Interviewer: The target is a phage protein with this sequence: MSDQKIDYFDGIRDHFSQLDTQIIEVPEWGLVGDKAIYCKPFNMLEKQKIFKGATNTDLIVLIDVIIEKALTKDGDKMFNATHILAFKTKADTNVIADVATKIMGTGNKDIEDNKKN

The starting design is a nanobody, numbered sequentially along its chain: QVQLVESGGGSAQPGGSLRLSCAVSGSTSPPLIMGWFRQAPGKQRELVARIIPQIGDTNYADSVKGRFTISRDNGWNTVYLQSNSLKPEDSAVYYCNVLMQVRPGSPLGNYWGQGTQVTVSS

Computed backbone of the complex, before any changes:
């Protein structure tokens, strides 16, 4: 058996994996109990994918947040790109906004954009 | 730079009122979303109220409907939470929050105030 090399990234992975998974119930969509939305804190690639290039008038970003971050209890993506049109046309904007806002309020405060001030 | 400064917190008796304010510096355009969260000790931070400036839509947590009103000034530089008929369960740190692009070319960011304590006597 050869010696194992130290992986200095182990501590970084361990810290991130310990961050809480949040559970968001959406009774308006029947997403309660085991069917609730599960989400993990944003990582940098998710933030870049969702928010880079978005402006103060791009309400569609709220749908992108939901599609990217909403997981089932088993950790699978709950929605995908084929749902975008349905969200735009058949879902209550107030519920979309509330769900996306709750997802963005999930996670560790220390990662919030305010640190850039 | 973006700064959010909350004010108006403090102590109240049950049935009393407080008006929370959050000044948002450095922007002349409305944010995508403005709102208020609150967090009591040992509890998850919860959305209390928010407004979508582009369309004017508001919504509230069920626990505060009919008692709390979110509003803003004409320039969207200040967001308010008028908190009436206060109950002990409303005691929490209240945070204002905006989702906004600070300047052209910058990514959309999620910005928080530092929080203001609301304490309602039991």
């Amino acid at each position: 058996m050869s010696d194992q090399k130290i992986d200095y990234f182990d501590g970084i992975r361990d810290h991130f994996s310990q961050l809480d998974t949040q559970i968001i119930e959406v009774p308006e969509w029947g997403l309660v109990g085991d069917k609730a939305i599960y989400c993990k804190p944003f990582n940098m690639l998710e933030k870049q994918k969702i928010f880079k290039g978005a402006t103060n008038t791009d309400l569609i970003v709220l749908i992108d947040v939901i599609i990217e971050k909403a997981l089932t209890k088993d950790g699978d993506k709950m929605f995908n790109a084929t749902h975008i049109l349905a969200f735009k046309t058949k879902a209550d904007t107030n519920v979309i906004a509330d769900v996306a806002t709750k997802i963005m309020g999930t996670g560790n405060k220390d990662i919030e954009d305010n640190k850039k001030n | 730079q973006v700064q959010l400064v909350e004010s108006g917190g403090g102590s109240a008796q049950p049935g009393g009122s407080l008006r929370l304010s959050c000044a948002v510096s450095g922007s002349t355009s409305p944010p995508l979303i403005m709102g208020w969260f609150r967090q009591a000790p040992g509890k998850q931070r919860e959305l209390v109220a928010r407004i979508i400036p582009q369309i004017g839509d508001t919504n509230y947590a069920d626990s505060v409907k009919g008692r709390f009103t979110i509003s803003r000034d004409n320039g969207w530089n200040t967001v308010y939470l008028q908190s009436n008929s206060l109950k002990p369960e409303d005691s929490a740190v209240y945070y204002c929050n905006v989702l906004m692009q600070v300047r052209p070319g910058s990514p959309l960011g999620n910005y928080w105030g530092q929080g203001t304590q609301v304490t309602v006597s039991s």

How does it sit on the target?

Designer: It has no reliably placed binding position. All structures and binding changes here come from computation, not laboratory measurement. Each design is compared with the parent, the best one so far.

Interviewer: What does N59H+L108F do to the nanobody?

Designer: It brings a predicted gain and becomes the parent. The binder now settles into place: its H59, in CDR2, lies against target N94, while its F108, in CDR3, meets target F51, N56, V61 and M104. An aromatic ring plausibly suits that mostly hydrophobic patch, though this design cannot separate the two substitutions.

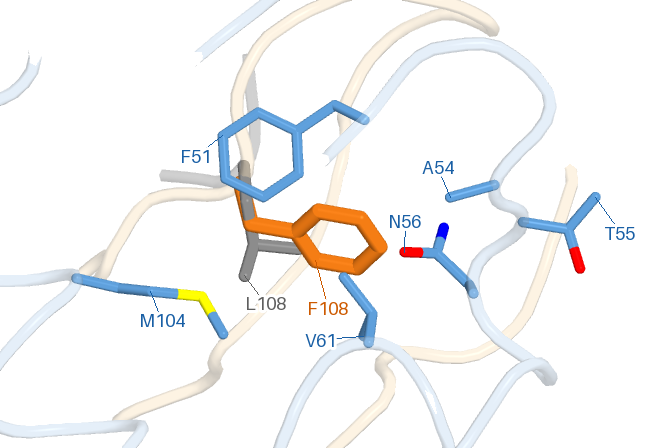
L108F near target F51, N56, V61 and M104, with the old binder laid onto the new pose, the old side chain gray, the new one orange and target residues blue. Here and below, any dashes link polar atoms that lie close in one sampled model; the text goes by what most predictions agree on, which may be fewer bonds.

Interviewer: And I52V+Q101V?

Designer: That design is predicted to bind worse. In the parent, CDR2's I52 touches target L59, and CDR3's Q101 hydrogen-bonds with the target loop at A54 and N56. Valine shortens the first side chain and strips the amide from the second. Either could explain why the placement becomes uncertain.

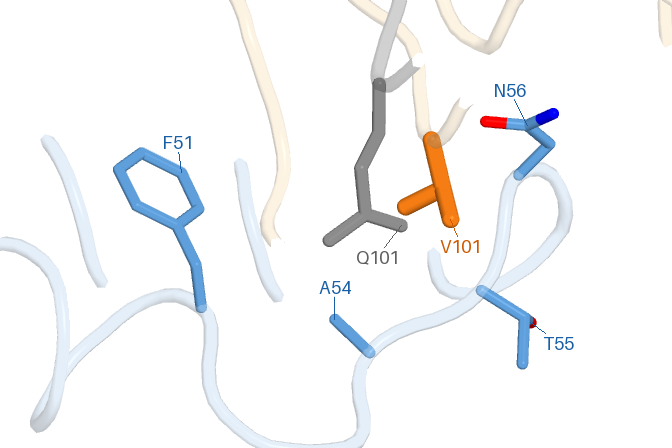
Q101V beside target F51, A54, T55 and N56.

Interviewer: How does L32F+M100G fare?

Designer: It is expected to be a weaker binder, with no dependable pose. The parent's L32, in CDR1, rests on target L59 and L62, while M100 in CDR3 only grazes target N56. Adding bulk at one site and flexibility at the other may unsettle these loops, but the contacts single out neither.

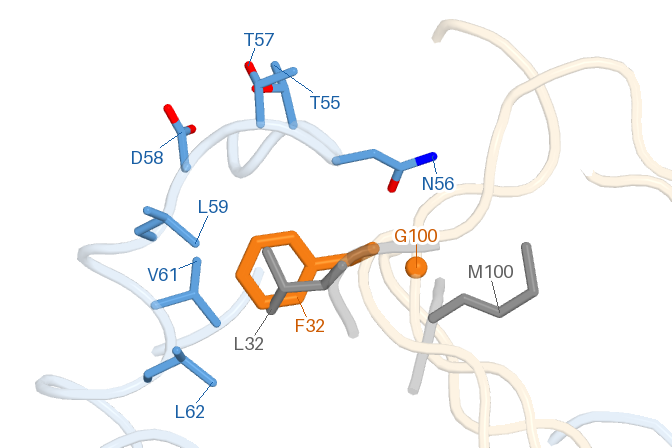
L32F+M100G with target N56, L59, V61 and L62.

Interviewer: What about Q54E, in CDR2?

Designer: It is predicted to boost binding and is carried forward. Glutamate lies against target T57 just as glutamine does, and the binder's L32 now reaches T57 too. No salt bridge appears, so the contacts don't explain why the negative charge helps.

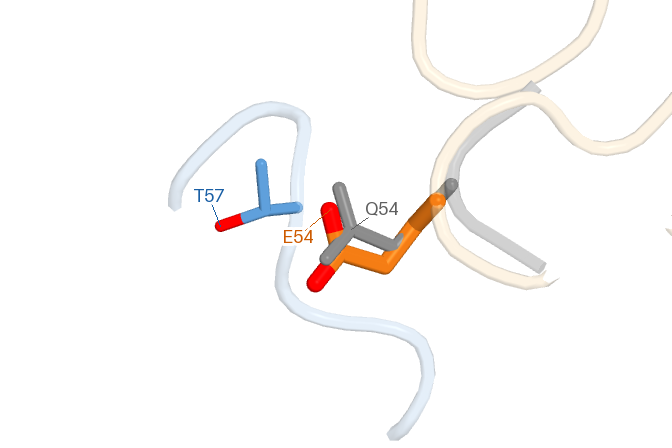
Q54E next to target T57.

Interviewer: What happens with L32F+I33L, both in CDR1?

Designer: A large predicted loss. The parent's L32 nestles among target N56, T57, L59 and L62, and its I33 touches L62 and A97. Both replacements remain hydrophobic, yet the binder loses its defined position, which suggests that shape matters in this arrangement.

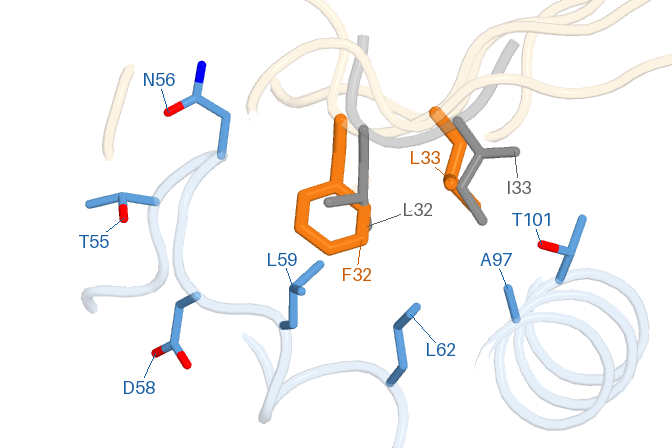
L32F+I33L near target N56, L59, L62 and A97.

Interviewer: And L32Y+P107Y?

Designer: This pair is predicted to destabilize the complex greatly, and no clear pose survives. One tyrosine replaces the leucine beside target L59 and L62. The other replaces a CDR3 proline that leans on target K47 and F51. Crowding or lost loop rigidity could be responsible.

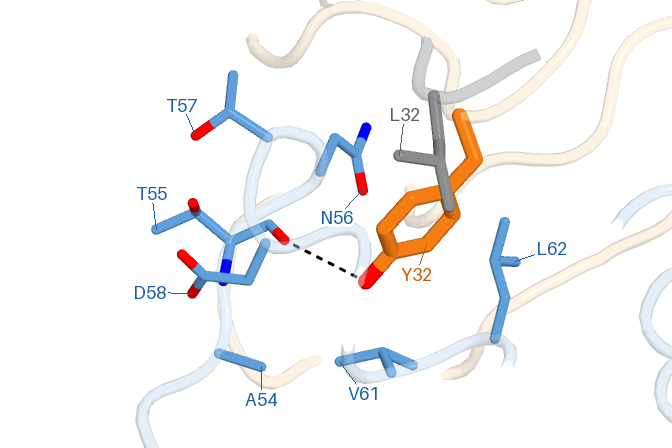
L32Y among target N56, T57, V61 and L62.

Interviewer: What if F108L restores the original leucine?

Designer: Binding is predicted to diminish. Leucine keeps target F51, V61 and M104 but gives up A54 and N56, and the binder's P107 loses target K47. This isolates a benefit from phenylalanine, probably because its broad ring spans both the hydrophobic patch and the adjoining loop.

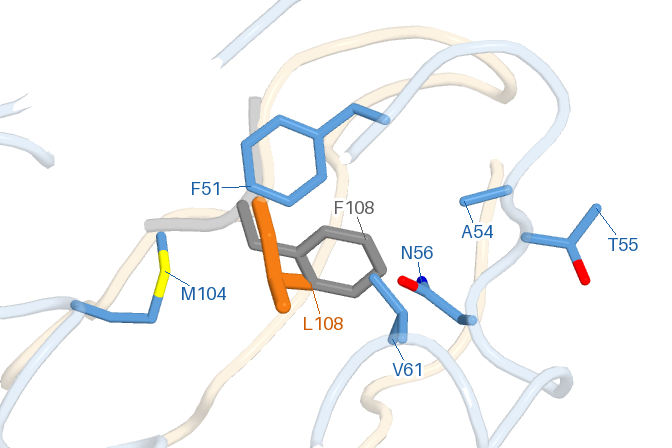
F108L facing target F51, A54, N56, V61 and M104.

Interviewer: What comes of I55L+N110E?

Designer: A predicted gain, making this the parent. In CDR2, leucine keeps isoleucine's contact with target L59. In CDR3, position 110 trades a hydrogen bond to the backbone of target T101 for simple contact with that residue. The binder's L99 also reaches T101, and the backbone of its F108 hydrogen-bonds to target N108. The benefit may lie in these small adjustments.

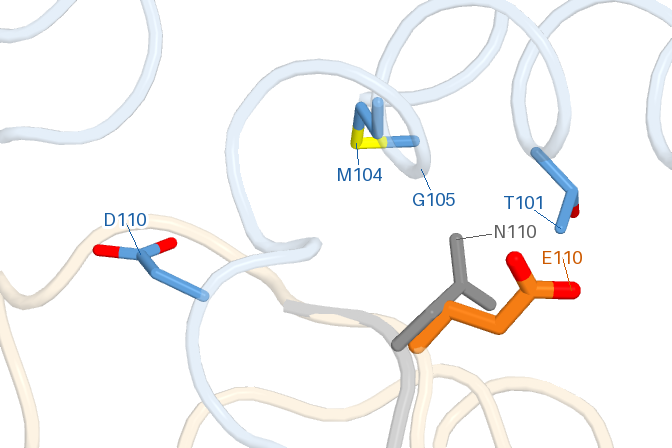
N110E with target T101, M104, G105 and D110.

Interviewer: How about L32F+D57Y+M100G?

Designer: It is expected to be a stronger binder, and all three stay. In CDR2, D57 only brushes target T93, whereas Y57 lies against A97 and D98 and hydrogen-bonds to D98. A hydroxyl donor suits that acidic residue. The binder's F32 gives up target T57 but adds V61 and a backbone hydrogen bond to N56, which G100, like methionine, merely skims.

The pose shifts: binder R50, I52 and L55 gain target T101, L62 and T93 respectively, while binder S29 loses its hydrogen bond to N56 and I33 loses L62 and A97. L32F+M100G alone is unfavorable in an earlier parent, so Y57 or the intervening substitutions may be what accommodates it.

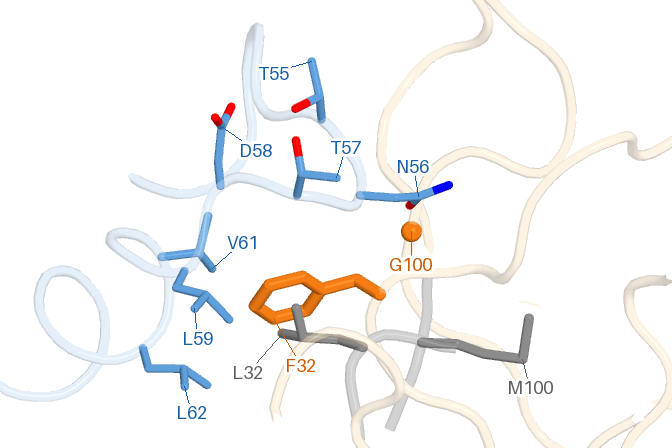
L32F+M100G beside target N56, L59, V61 and L62.

Interviewer: What does L55I+L99H do?

Designer: Predicted binding is essentially unchanged, so the parent stays. Isoleucine touches target L59 and T93 as leucine does, and histidine in CDR3 keeps the contact with target M104. Both sites seem to allow some variety.

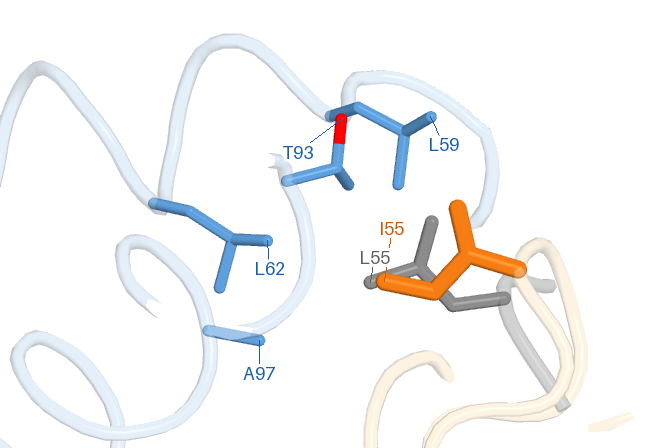
L55I near target L59, L62, T93 and A97.

Interviewer: And G109Q, in CDR3?

Designer: It is predicted to bind worse. Neither residue makes lasting contact with the target, yet the binder's F32 loses its backbone hydrogen bond to target N56, and its L99 leaves target M104. Glycine may permit a loop shape that positions other residues.

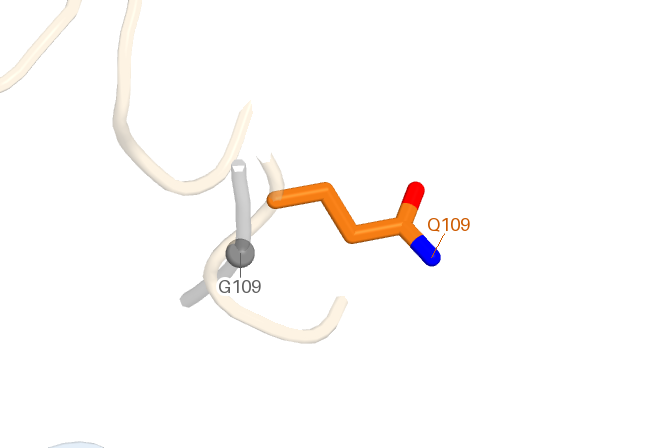
G109Q, with no target residue close enough to be drawn.

Interviewer: What is the effect of Y57F?

Designer: A large predicted loss. Removing just the hydroxyl eliminates the hydrogen bond to target D98. The pose changes, moving the ring from target A97 and D98 to K47 and F51, and the binder's L99 loses target M104. I infer that the hydroxyl helps fix the whole binder's orientation.

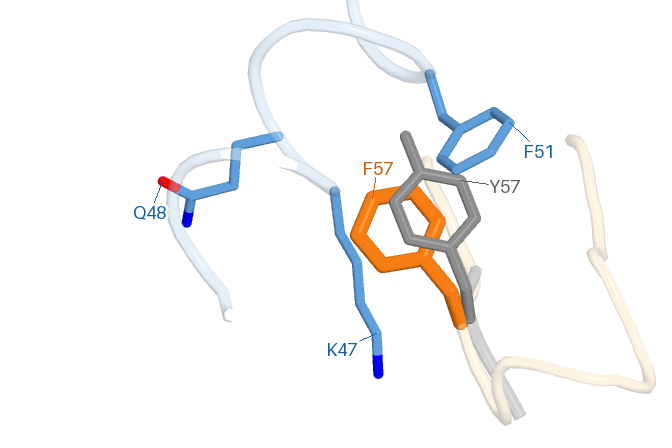
Y57F with target K47, Q48 and F51, the old binder laid onto the new pose.

Interviewer: How does P31L+G100D turn out?

Designer: It is expected to be a much weaker binder, without a trustworthy placement. The parent's P31, in CDR1, and G100 only graze target N56, so lost contacts explain little. Replacing proline and glycine may alter the loop shapes, and the added charge could also be unwelcome.

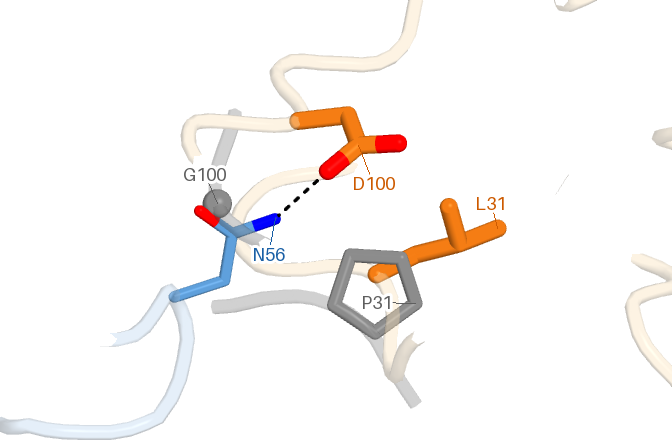
P31L+G100D around target N56.

Interviewer: And I33L+R50A?

Designer: This is predicted to stabilize the complex and becomes the parent. Position 33 only skims target T101 and M104 with either residue. In CDR2, arginine presses on target T101, while alanine hardly reaches it. The pose shifts and framework residues join in: binder F37 and L47 meet target G105, and Q44 meets target D20. Meanwhile, binder F32 loses target L59 and L99 loses M104. Removing a long side chain may let the framework approach, though neither substitution is isolated.

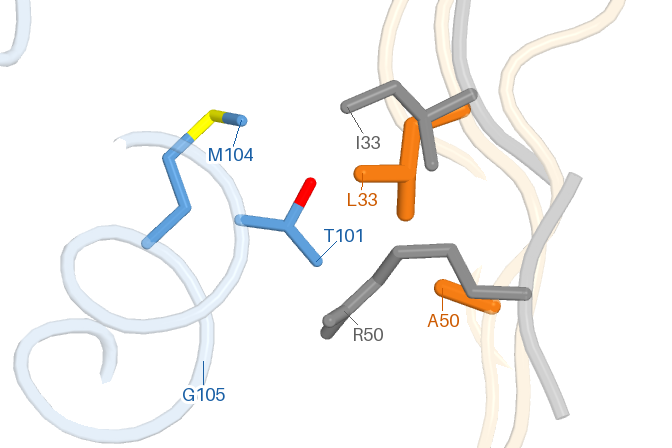
I33L+R50A opposite target T101, M104 and G105.

Interviewer: What about L99W?

Designer: It makes no clear difference to predicted binding and is not kept. Leucine touches target F51. Tryptophan adds F42 and M104, including a hydrogen bond to the M104 backbone, and binder F32 and L33 gain target M104 and T101 respectively. However, binder L47 loses target G105, and H59 loses T101 and K102. The gains and losses apparently cancel.

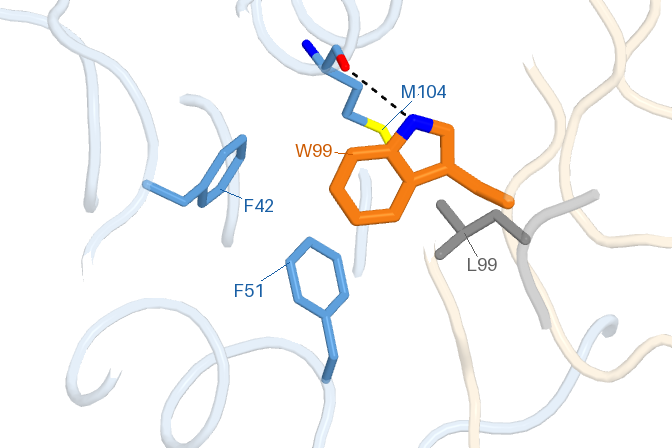
L99W among target F42, F51 and M104.

Interviewer: And F32P+G100P?

Designer: They are predicted to diminish binding sharply, leaving the pose unresolved. The parent's F32 contacts target N56, V61 and L62 and makes a backbone hydrogen bond to N56, which G100 only brushes. Proline has neither an aromatic ring nor a backbone NH, and it restricts both loops, any of which could matter.

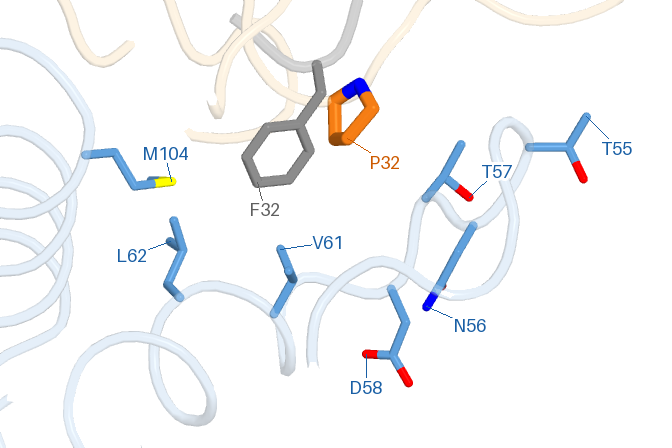
F32P near target N56, V61, L62 and M104.

Interviewer: Which design is best overall?

Designer: The parent established by I33L+R50A, which has a confidently modelled interface and is predicted to bind far better than the start. It carries L32F+I33L+R50A+Q54E+I55L+D57Y+N59H+M100G+L108F+N110E.

Its sequence is: QVQLVESGGGSAQPGGSLRLSCAVSGSTSPPFLMGWFRQAPGKQRELVAAIIPELGYTHYADSVKGRFTISRDNGWNTVYLQSNSLKPEDSAVYYCNVLGQVRPGSPFGEYWGQGTQVTVSS

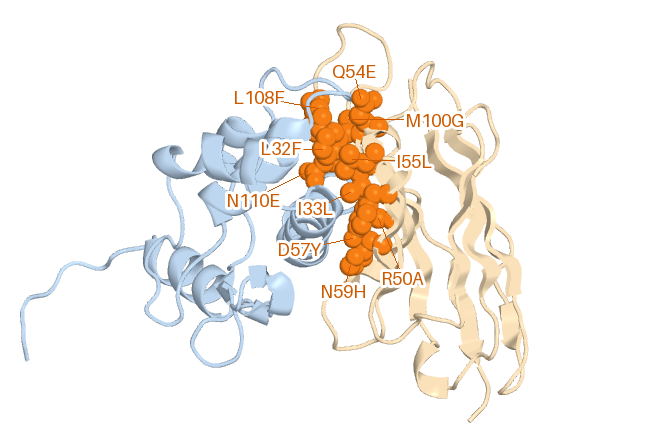
The whole final complex, with the target pale blue, the binder pale orange and side chains that differ from the start as orange spheres.

Interviewer: What does this target want from a binder?

Designer: The predictions favor hydrophobic contact held in place by well-positioned polar groups. Single substitutions give the clearest support to the binder's Y57, whose hydroxyl bonds to target D98; F108, whose ring covers target F51; E54, beside target T57; and G109, which probably shapes CDR3.

In the final model, the binder's hydrophobic F32, I52 and L55 cover the patch formed by target L59, V61 and L62. The backbones of binder P30, F32 and Q101 hydrogen-bond to target N56, and binder H59 adds another bond to D98. Charges pair up too, binder E110 with target K47 and binder R45 with target E112. Framework F37 and L47 lie against target G105, with a small residue at binder position 50 possibly making room.

The predictions argue against removing the hydroxyl at binder position 57, shrinking 108 to leucine or giving 109 a glutamine. They also urge caution with the loop prolines and with proline or aspartate at 100, although those substitutions appear only in pairs. More contacts at one position, as with W99, need not improve predicted binding.